# Tuning a nanobody against an ABM domain, mutation by mutation

The surface this nanobody covers is a run of helices, an adjoining loop and part of a β-sheet on an ABM domain-containing protein from an Actinomycetes bacterium. CDR1 and CDR2 meet a largely polar helical face, while CDR3 reaches among the hydrophobic residues between helices and sheet. The structures and binding outcomes here are all computational predictions, not experimental measurements.

Target: MESFYLIATIKPRHDKVVEAKEALRTLVAATKAEPGCEVYDLVFGTGGFEGAGSMDAGDWLMIERWASRVAWDAHMESAHVKHLSSIQKDFLREPSQLRFYTVN

Starting nanobody: QVQLQESGGGLVQAGGSLRLSCAASGRTFSYFYMGWFRQAPGKEREFVATISPTGRSTYYTDSVKGRFTISRDNAKNTVYLQMNSLKPDDTAVYYCAATQGYFAPADDEAWIHYWGQGTQVTVSS

Modelled complex:
Amino acid sequence: MESFYLIATIKPRHDKVVEAKEALRTLVAATKAEPGCEVYDLVFGTGGFEGAGSMDAGDWLMIERWASRVAWDAHMESAHVKHLSSIQKDFLREPSQLRFYTVN
Amino acid sequence: QVQLQESGGGLVQAGGSLRLSCAASGRTFSYFYMGWFRQAPGKEREFVATISPTGRSTYYTDSVKGRFTISRDNAKNTVYLQMNSLKPDDTAVYYCAATQGYFAPADDEAWIHYWGQGTQVTVSS
Repeated sequence: MESFYLIATIKPRHDKVVEAKEALRTLVAATKAEPGCEVYDLVFGTGGFEGAGSMDAGDWLMIERWASRVAWDAHMESAHVKHLSSIQKDFLREPSQLRFYTVN
Repeated sequence: QVQLQESGGGLVQAGGSLRLSCAASGRTFSYFYMGWFRQAPGKEREFVATISPTGRSTYYTDSVKGRFTISRDNAKNTVYLQMNSLKPDDTAVYYCAATQGYFAPADDEAWIHYWGQGTQVTVSS
């Protein structure tokens, strides 16, 4: 089974940034302990660097690498993902969009 | 782009059964939460059921628990809704739904990325 990268958009409600960061930090900590989780970083837009490209302020990404599809499937069935899913509307304004990448 | 097409709707007497199918086109069906929503005449579209990408987790609205079963076949890019013990209150247009995200679609249609065209289910008394 091949390793892969996954990039997820995360769009916090503008008035719930603190709540969103706290919930996602808890998710990150639990996810990093999972078998097959190689990278799981919550990253924030910097506004760019003097003409370099940038993300919109207030939009975030989760940068992920998984050892296999089986590991990611287990992650998607985990208690910490299900918990975040049950509370996400409290602090996110729309669901994440996922983009998957392979590595040569 | 994902295109969704429902089938299997029809007229059935109360107490009867129907099985809805939703065929998906696209390369990444197995990454999607799939689900069913329904809309009765004069009412808002409401959540019925959703199933995780692996098929191992399912979620149902209370009014259909124990009567409806959602399932999927990732080899065929198809999701199913088995509807048993049908009631007149189940009469609606049923919509297949798909979202590609970390978080299962709950009960909010605004969180759905793709919709089917709908299939009519009519339950006579």

Numbering is sequential along each chain, not Kabat or IMGT. Mutations are always in the nanobody, and each trial is compared with the parent, the best design up to that point.

## Trial 1: G101D

Carrying G101D, the complex appears less stable than the parent in modeling. G101 in CDR3 only grazes target M76, S96 and L98, and the variant has no reliable docked arrangement. A carboxylate may suit this tight, largely nonpolar spot poorly, or the loop may need glycine's flexibility.

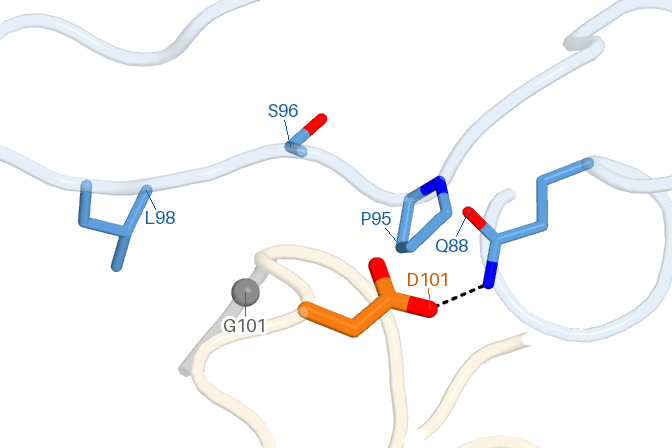
G101D near target Q88, P95, S96 and L98, with the old side chain gray, the new one orange and target residues blue. Dashes in these pictures mark polar contacts in a single prediction; only those that persist from model to model count as bonds in the text.

## Trial 2: S30Y/S57H

The S30Y/S57H pair is predicted to reduce affinity sharply. S30 in CDR1 hydrogen-bonds to target R69, and S57 in CDR2 to target E77 and K82. The mutant cannot be placed with certainty, but rings at either position could disrupt bonds made at a serine's short reach.

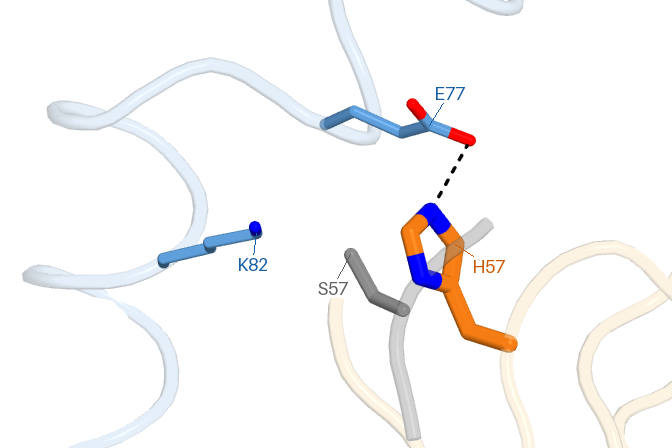
S57H beside target E77 and K82.

## Trial 3: S57A/Y102R

S57A/Y102R is expected to weaken binding. Y102 in CDR3 nestles among target A8, Y40, E64, H75, M76 and L98, hydrogen-bonding to E64. No dependable complex emerges. Arginine might in principle pair with E64, but it lacks the ring that fills this pocket, and alanine gives up the hydroxyl at 57.

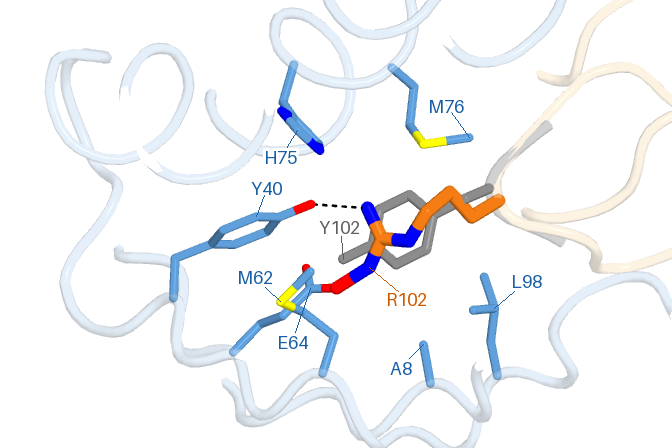
Y102R among target Y40, E64, H75, M76 and L98.

## Trial 4: S57G/F103L

The S57G/F103L variant is predicted to bind far less tightly than the parent. F103 in CDR3 rests against target L84, S85, Q88 and L92. Leucine offers less surface for that patch, and glycine has no side chain for target E77 and K82. With the docking unresolved, either could be responsible.

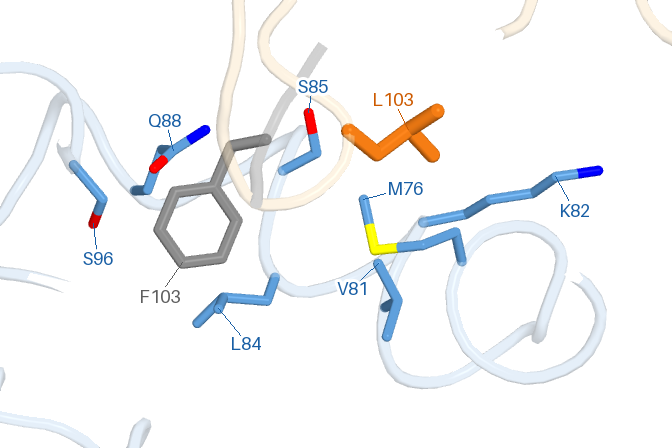
F103L near target L84, S85 and Q88.

## Trial 5: S57A/Y102F

Placed in the parent, S57A/Y102F shifts predicted binding unfavorably. Each mutation removes a hydroxyl, one serving target E77 and K82, the other target E64. The variant's position is uncertain, and since both trials containing S57A lose ground, this says little about Y102F alone.

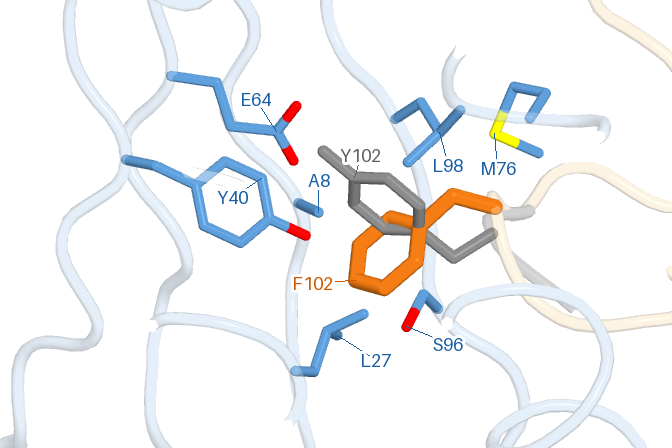
Y102F among target L27, Y40, E64, M76 and L98.

## Trial 6: A104D/W111H

The modeled A104D/W111H complex holds together far less tightly than the parent. Within CDR3, A104 makes a backbone hydrogen bond to target S85, and W111 spreads over target Q88, K89, L92, E94 and P95. There is no trustworthy new geometry, but histidine probably cannot cover what the indole does. The added charge at 104 may also contribute.

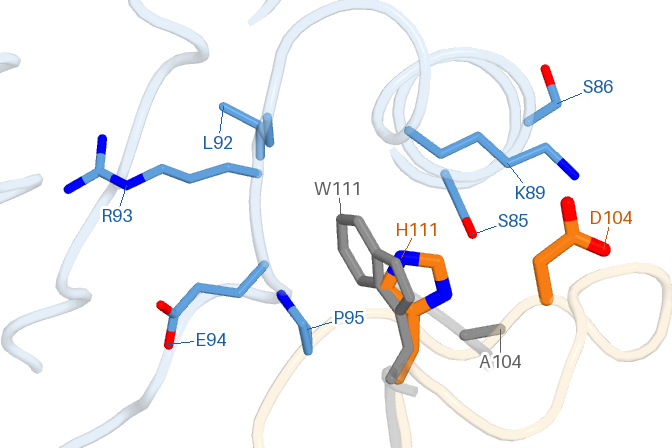
W111H and A104D with target S85, K89, L92, E94 and P95.

## Trial 7: S52Q/F103Y

With S52Q/F103Y, the computed complex looks less stable than the parent. S52 in CDR2 hydrogen-bonds to target E77, and glutamine may be too long to do the same. Tyrosine brings a hydroxyl toward target L84 and L92. Both explanations are tentative, as the variant finds no convincing fit.

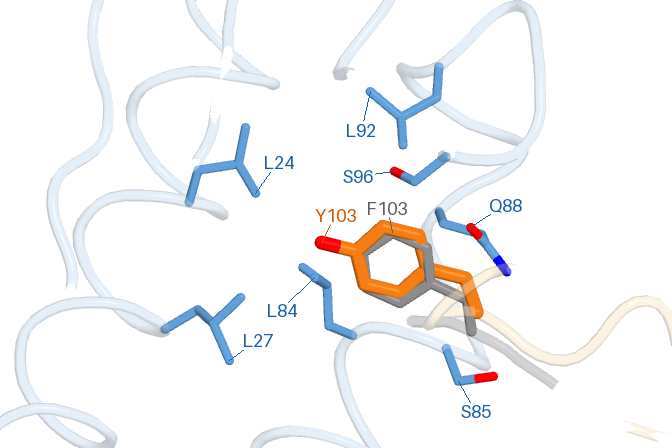
F103Y near target L84, S85, Q88 and L92.

## Trial 8: Y31T/A110S

Y31T/A110S enhances predicted affinity, and this variant becomes the parent. In CDR1, Y31 lies against target R69 and F100, whereas the smaller T31 keeps F100 and trades R69 for W72. Its methyl group plausibly suits those aromatic neighbors. Position 110 in CDR3 has no consistent target contact before or after, though it could influence loop shape, so the credit stays with the pair.

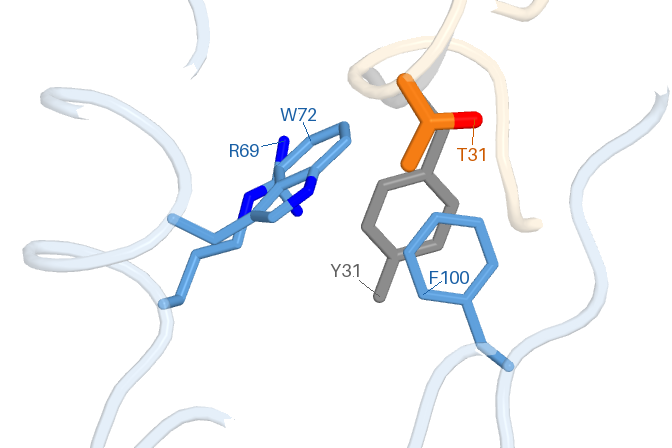
Y31T with target R69, W72 and F100.

## Trial 9: S57D/A106D

S57D/A106D is expected to weaken binding greatly, and the variant has no well-defined placement. Aspartate at 57 might attract target K82, but it would face E77 as well, and unlike serine it cannot donate a hydrogen bond. A106 in CDR3 has no regular target contact, so its part is unclear.

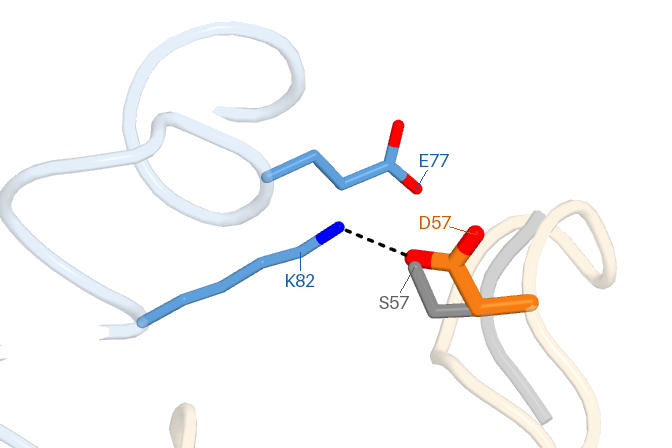
S57D beside target E77 and K82.

## Trial 10: R56G/F103A

By prediction, the R56G/F103A variant binds about as tightly as the parent, which stays. R56 in CDR2 leans on target E77, while glycine scarcely reaches it. In this parent F103 only brushes target S85 and Q88, as does alanine. The salt bridge from nanobody D108 to target K89 also disappears, so neither it nor the two large side chains seem essential here.

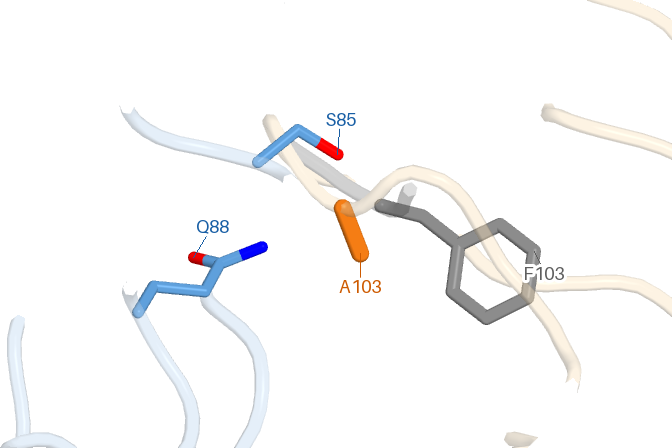
F103A near target S85 and Q88.

## Trial 11: H113Y

H113Y leaves predicted binding about where it was and is not kept. H113 in CDR3 touches target P95. Tyrosine extends that contact to S96 and Q97 and hydrogen-bonds to the backbone of P95 and S96. The contacts do not explain the tie, though bonds at an interface edge may merely replace bonds to water.

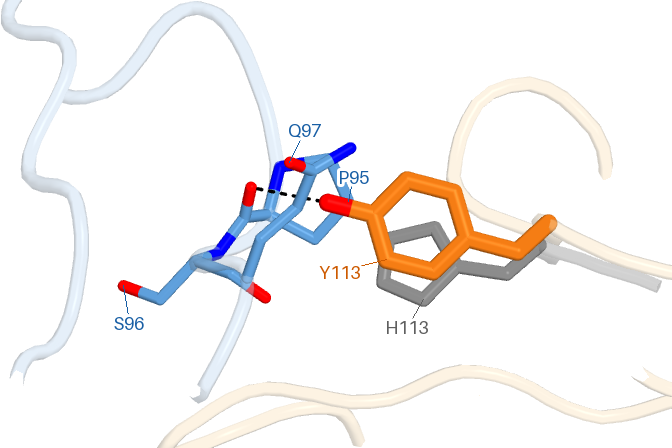
H113Y against target P95, S96 and Q97.

## Trial 12: A104L

The A104L complex is modeled as about as tight as the parent, which is retained. Alanine now just skims target S85 and Q88, and leucine skims S85 and S86. This polar helix surface apparently offers a larger hydrophobic side chain nothing to fill.

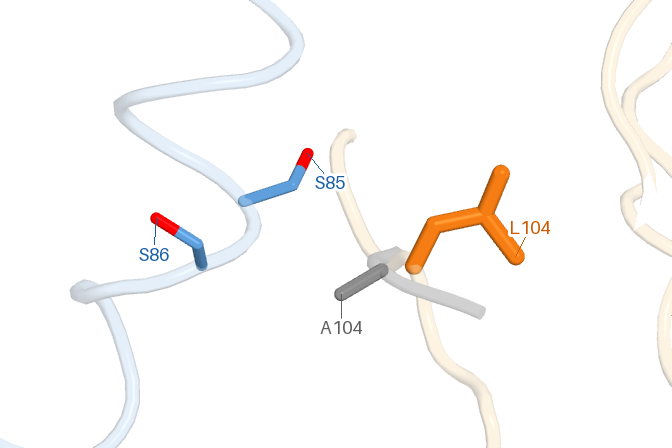
A104L near target S85 and S86.

## Trial 13: Y102F/F103N

Carrying Y102F/F103N, the modeled complex appears more stable and becomes the new parent. Y102 goes into this trial hydrogen-bonded to target Y40, E64 and H75. F102 gives up those bonds, keeps contact with target H75, M76 and V81, and extends to L27, L84 and S85. Its backbone bonds to Q88 as well as S85.

N103 replaces a glancing contact with a backbone hydrogen bond to target S85, and nanobody Q100 gains a bond to the backbone of target L98. Without its hydroxyl, the ring seems free to settle into more hydrophobic surroundings, although the two mutations are not separated here.

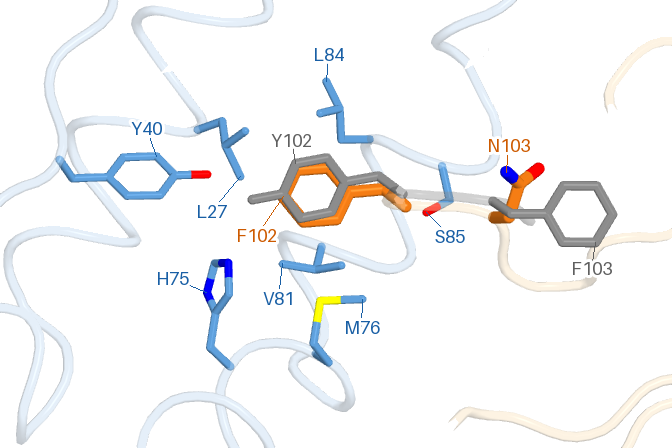
Y102F and F103N among target L27, Y40, H75, M76, V81, L84 and S85.

## Trial 14: T54N/Y59I

T54N/Y59I greatly reduces predicted affinity. T54 in CDR2 sits against target D73 and E77 and hydrogen-bonds to E77, which asparagine hardly meets. Nearby, Y59 has a faint contact with target K82 that isoleucine loses. Nanobody F102 also parts from target H75 and M76, suggesting that a disturbance in CDR2 can spread to CDR3.

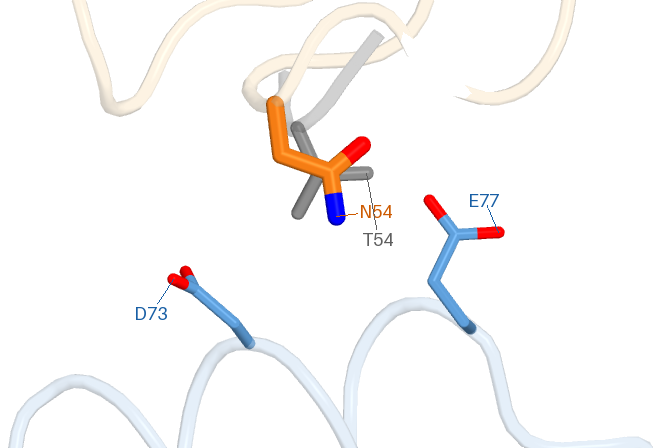
T54N beside target D73 and E77.

## Trial 15: T54L/F102L

T54L/F102L is expected to weaken binding severely, and no credible docking results. Leucine at 54 cannot hydrogen-bond to target E77 and puts a nonpolar group beside two acids. Leucine at 102 may underfill the space around target L27, M76, V81 and L84. Either could account for the drop.

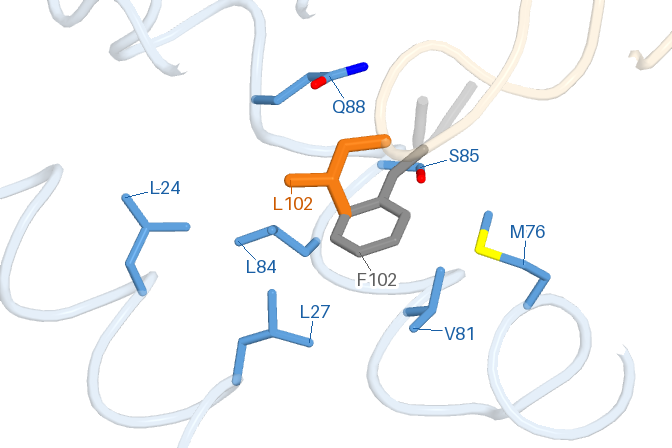
F102L among target L27, M76, V81 and L84.

## Trial 16: N103A

The N103A variant is computed to bind about as tightly as the parent, so asparagine stays. Alanine rests against target S85, and the backbone bond to S85 now comes from nanobody A104. Nanobody F102 exchanges target H75, M76 and V81 for L24, while nanobody Y33 gains contact with M76. The amide therefore looks dispensable, which indirectly points to F102 for the gain in trial 13.

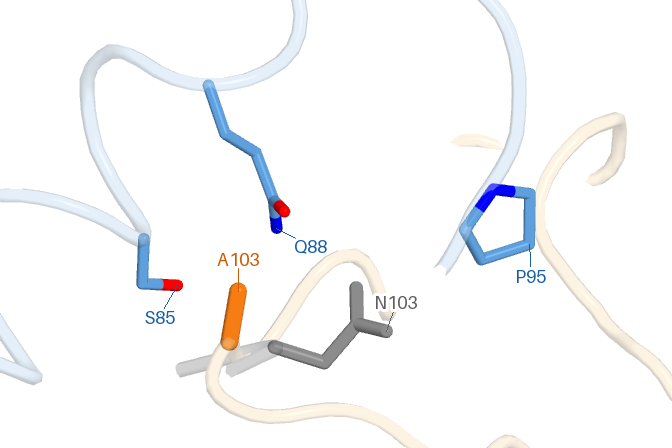
N103A near target S85, Q88 and P95.

## Trial 17: T54S

On its own, T54S shifts predicted binding strongly in the favorable direction and is carried forward. Serine keeps the contact with target D73 and the hydrogen bond to E77, while otherwise lying less closely against E77. Nanobody R56 gains a bond to the backbone of target D73, and nanobody F102 loses target H75. Dropping the methyl probably lets CDR2 seat better with its hydroxyl intact, though these modest changes do not fully explain so large a gain.

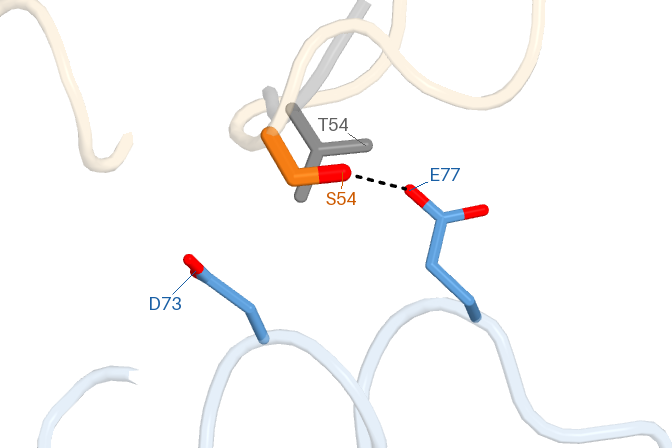
T54S beside target D73 and E77.

## Trial 18: Y33L/N103S

The Y33L/N103S complex is predicted to be far looser than the parent. Y33 in CDR1 lies against target M76, and leucine makes no lasting contact. S103 leaves target S85 to touch M76 and bond to its backbone, while nanobody F102 loses M76. New contacts from nanobody P53 to target W72 and from A104 to target S85 evidently fail to compensate. Since position 103 tolerates alanine, the lost ring at 33 is the likelier cause, though it is not isolated.

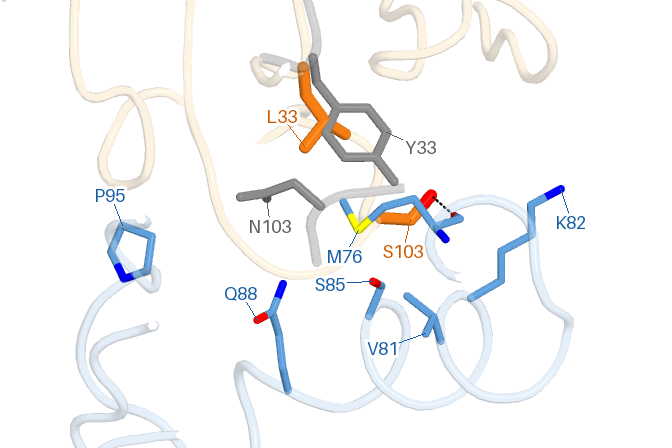
N103S and Y33L with target M76, V81, K82 and S85.

## Trial 19: S54D/S57Y

With S54D/S57Y, the modeled complex appears much less stable than the parent, and its arrangement is uncertain. Both serines hydrogen-bond to target E77. Aspartate at 54 would likely be repelled by target D73 and E77, and tyrosine at 57 may crowd E77 and K82.

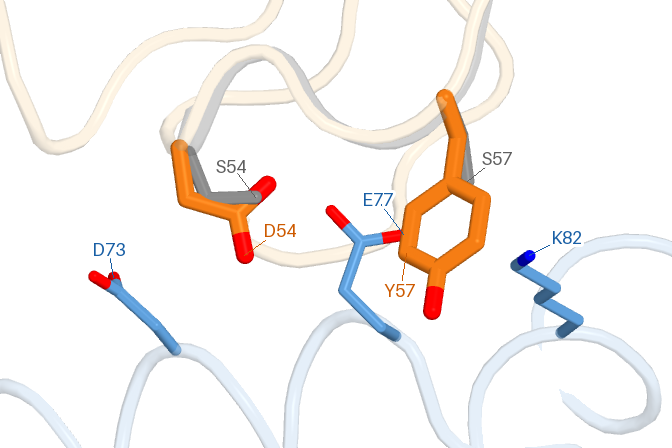
S57Y and S54D laid onto the earlier design's pose, with target D73, E77 and K82.

## The resulting design

The best design comes from trial 17 and carries Y31T/T54S/Y102F/F103N/A110S. It is predicted to bind far better than the start, with a well-defined modeled interface.

Final nanobody: QVQLQESGGGLVQAGGSLRLSCAASGRTFSTFYMGWFRQAPGKEREFVATISPSGRSTYYTDSVKGRFTISRDNAKNTVYLQMNSLKPDDTAVYYCAATQGFNAPADDESWIHYWGQGTQVTVSS

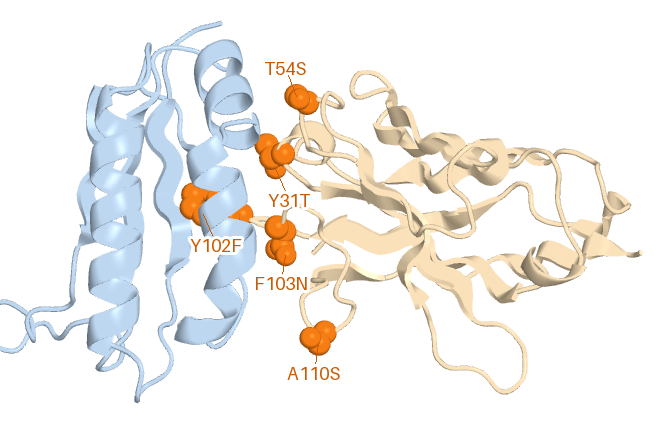
The final complex, with the target pale blue, the nanobody pale orange and the side chains that differ from the start as orange spheres.

## What this target wants

At the acidic patch of target D73 and E77, the predictions favor small hydroxyl side chains. Nanobody S52, S54 and S57 all bond to E77, and S57 also reaches K82. Serine over threonine at 54 is the clearest preference. Every other replacement at these positions fares worse, always alongside a second mutation, so bulk, negative charge and loss of the hydroxyl are best avoided.

For the pocket formed by target L27, M76, V81 and L84, the models favor an aromatic ring at nanobody 102, with phenylalanine in the best design. Variants with leucine or arginine there lose ground, as does aspartate in place of the neighboring G101.

Around these sites, the favored design uses S30 to bond to target R69, a compact T31 against target W72 and F100, and Y33 against target M76. W111 covers the target surface from Q88 to P95, and Q100 bonds to the backbone of target L98. Variants that shrink the rings at 33 or 111 do much worse, again as pairs.

Nanobody positions 103, 104 and 113 look more permissive: alanine, leucine and tyrosine respectively leave predicted binding about the same. The predictions reward a close fit at the acidic patch and the pocket more than added contact along the rim.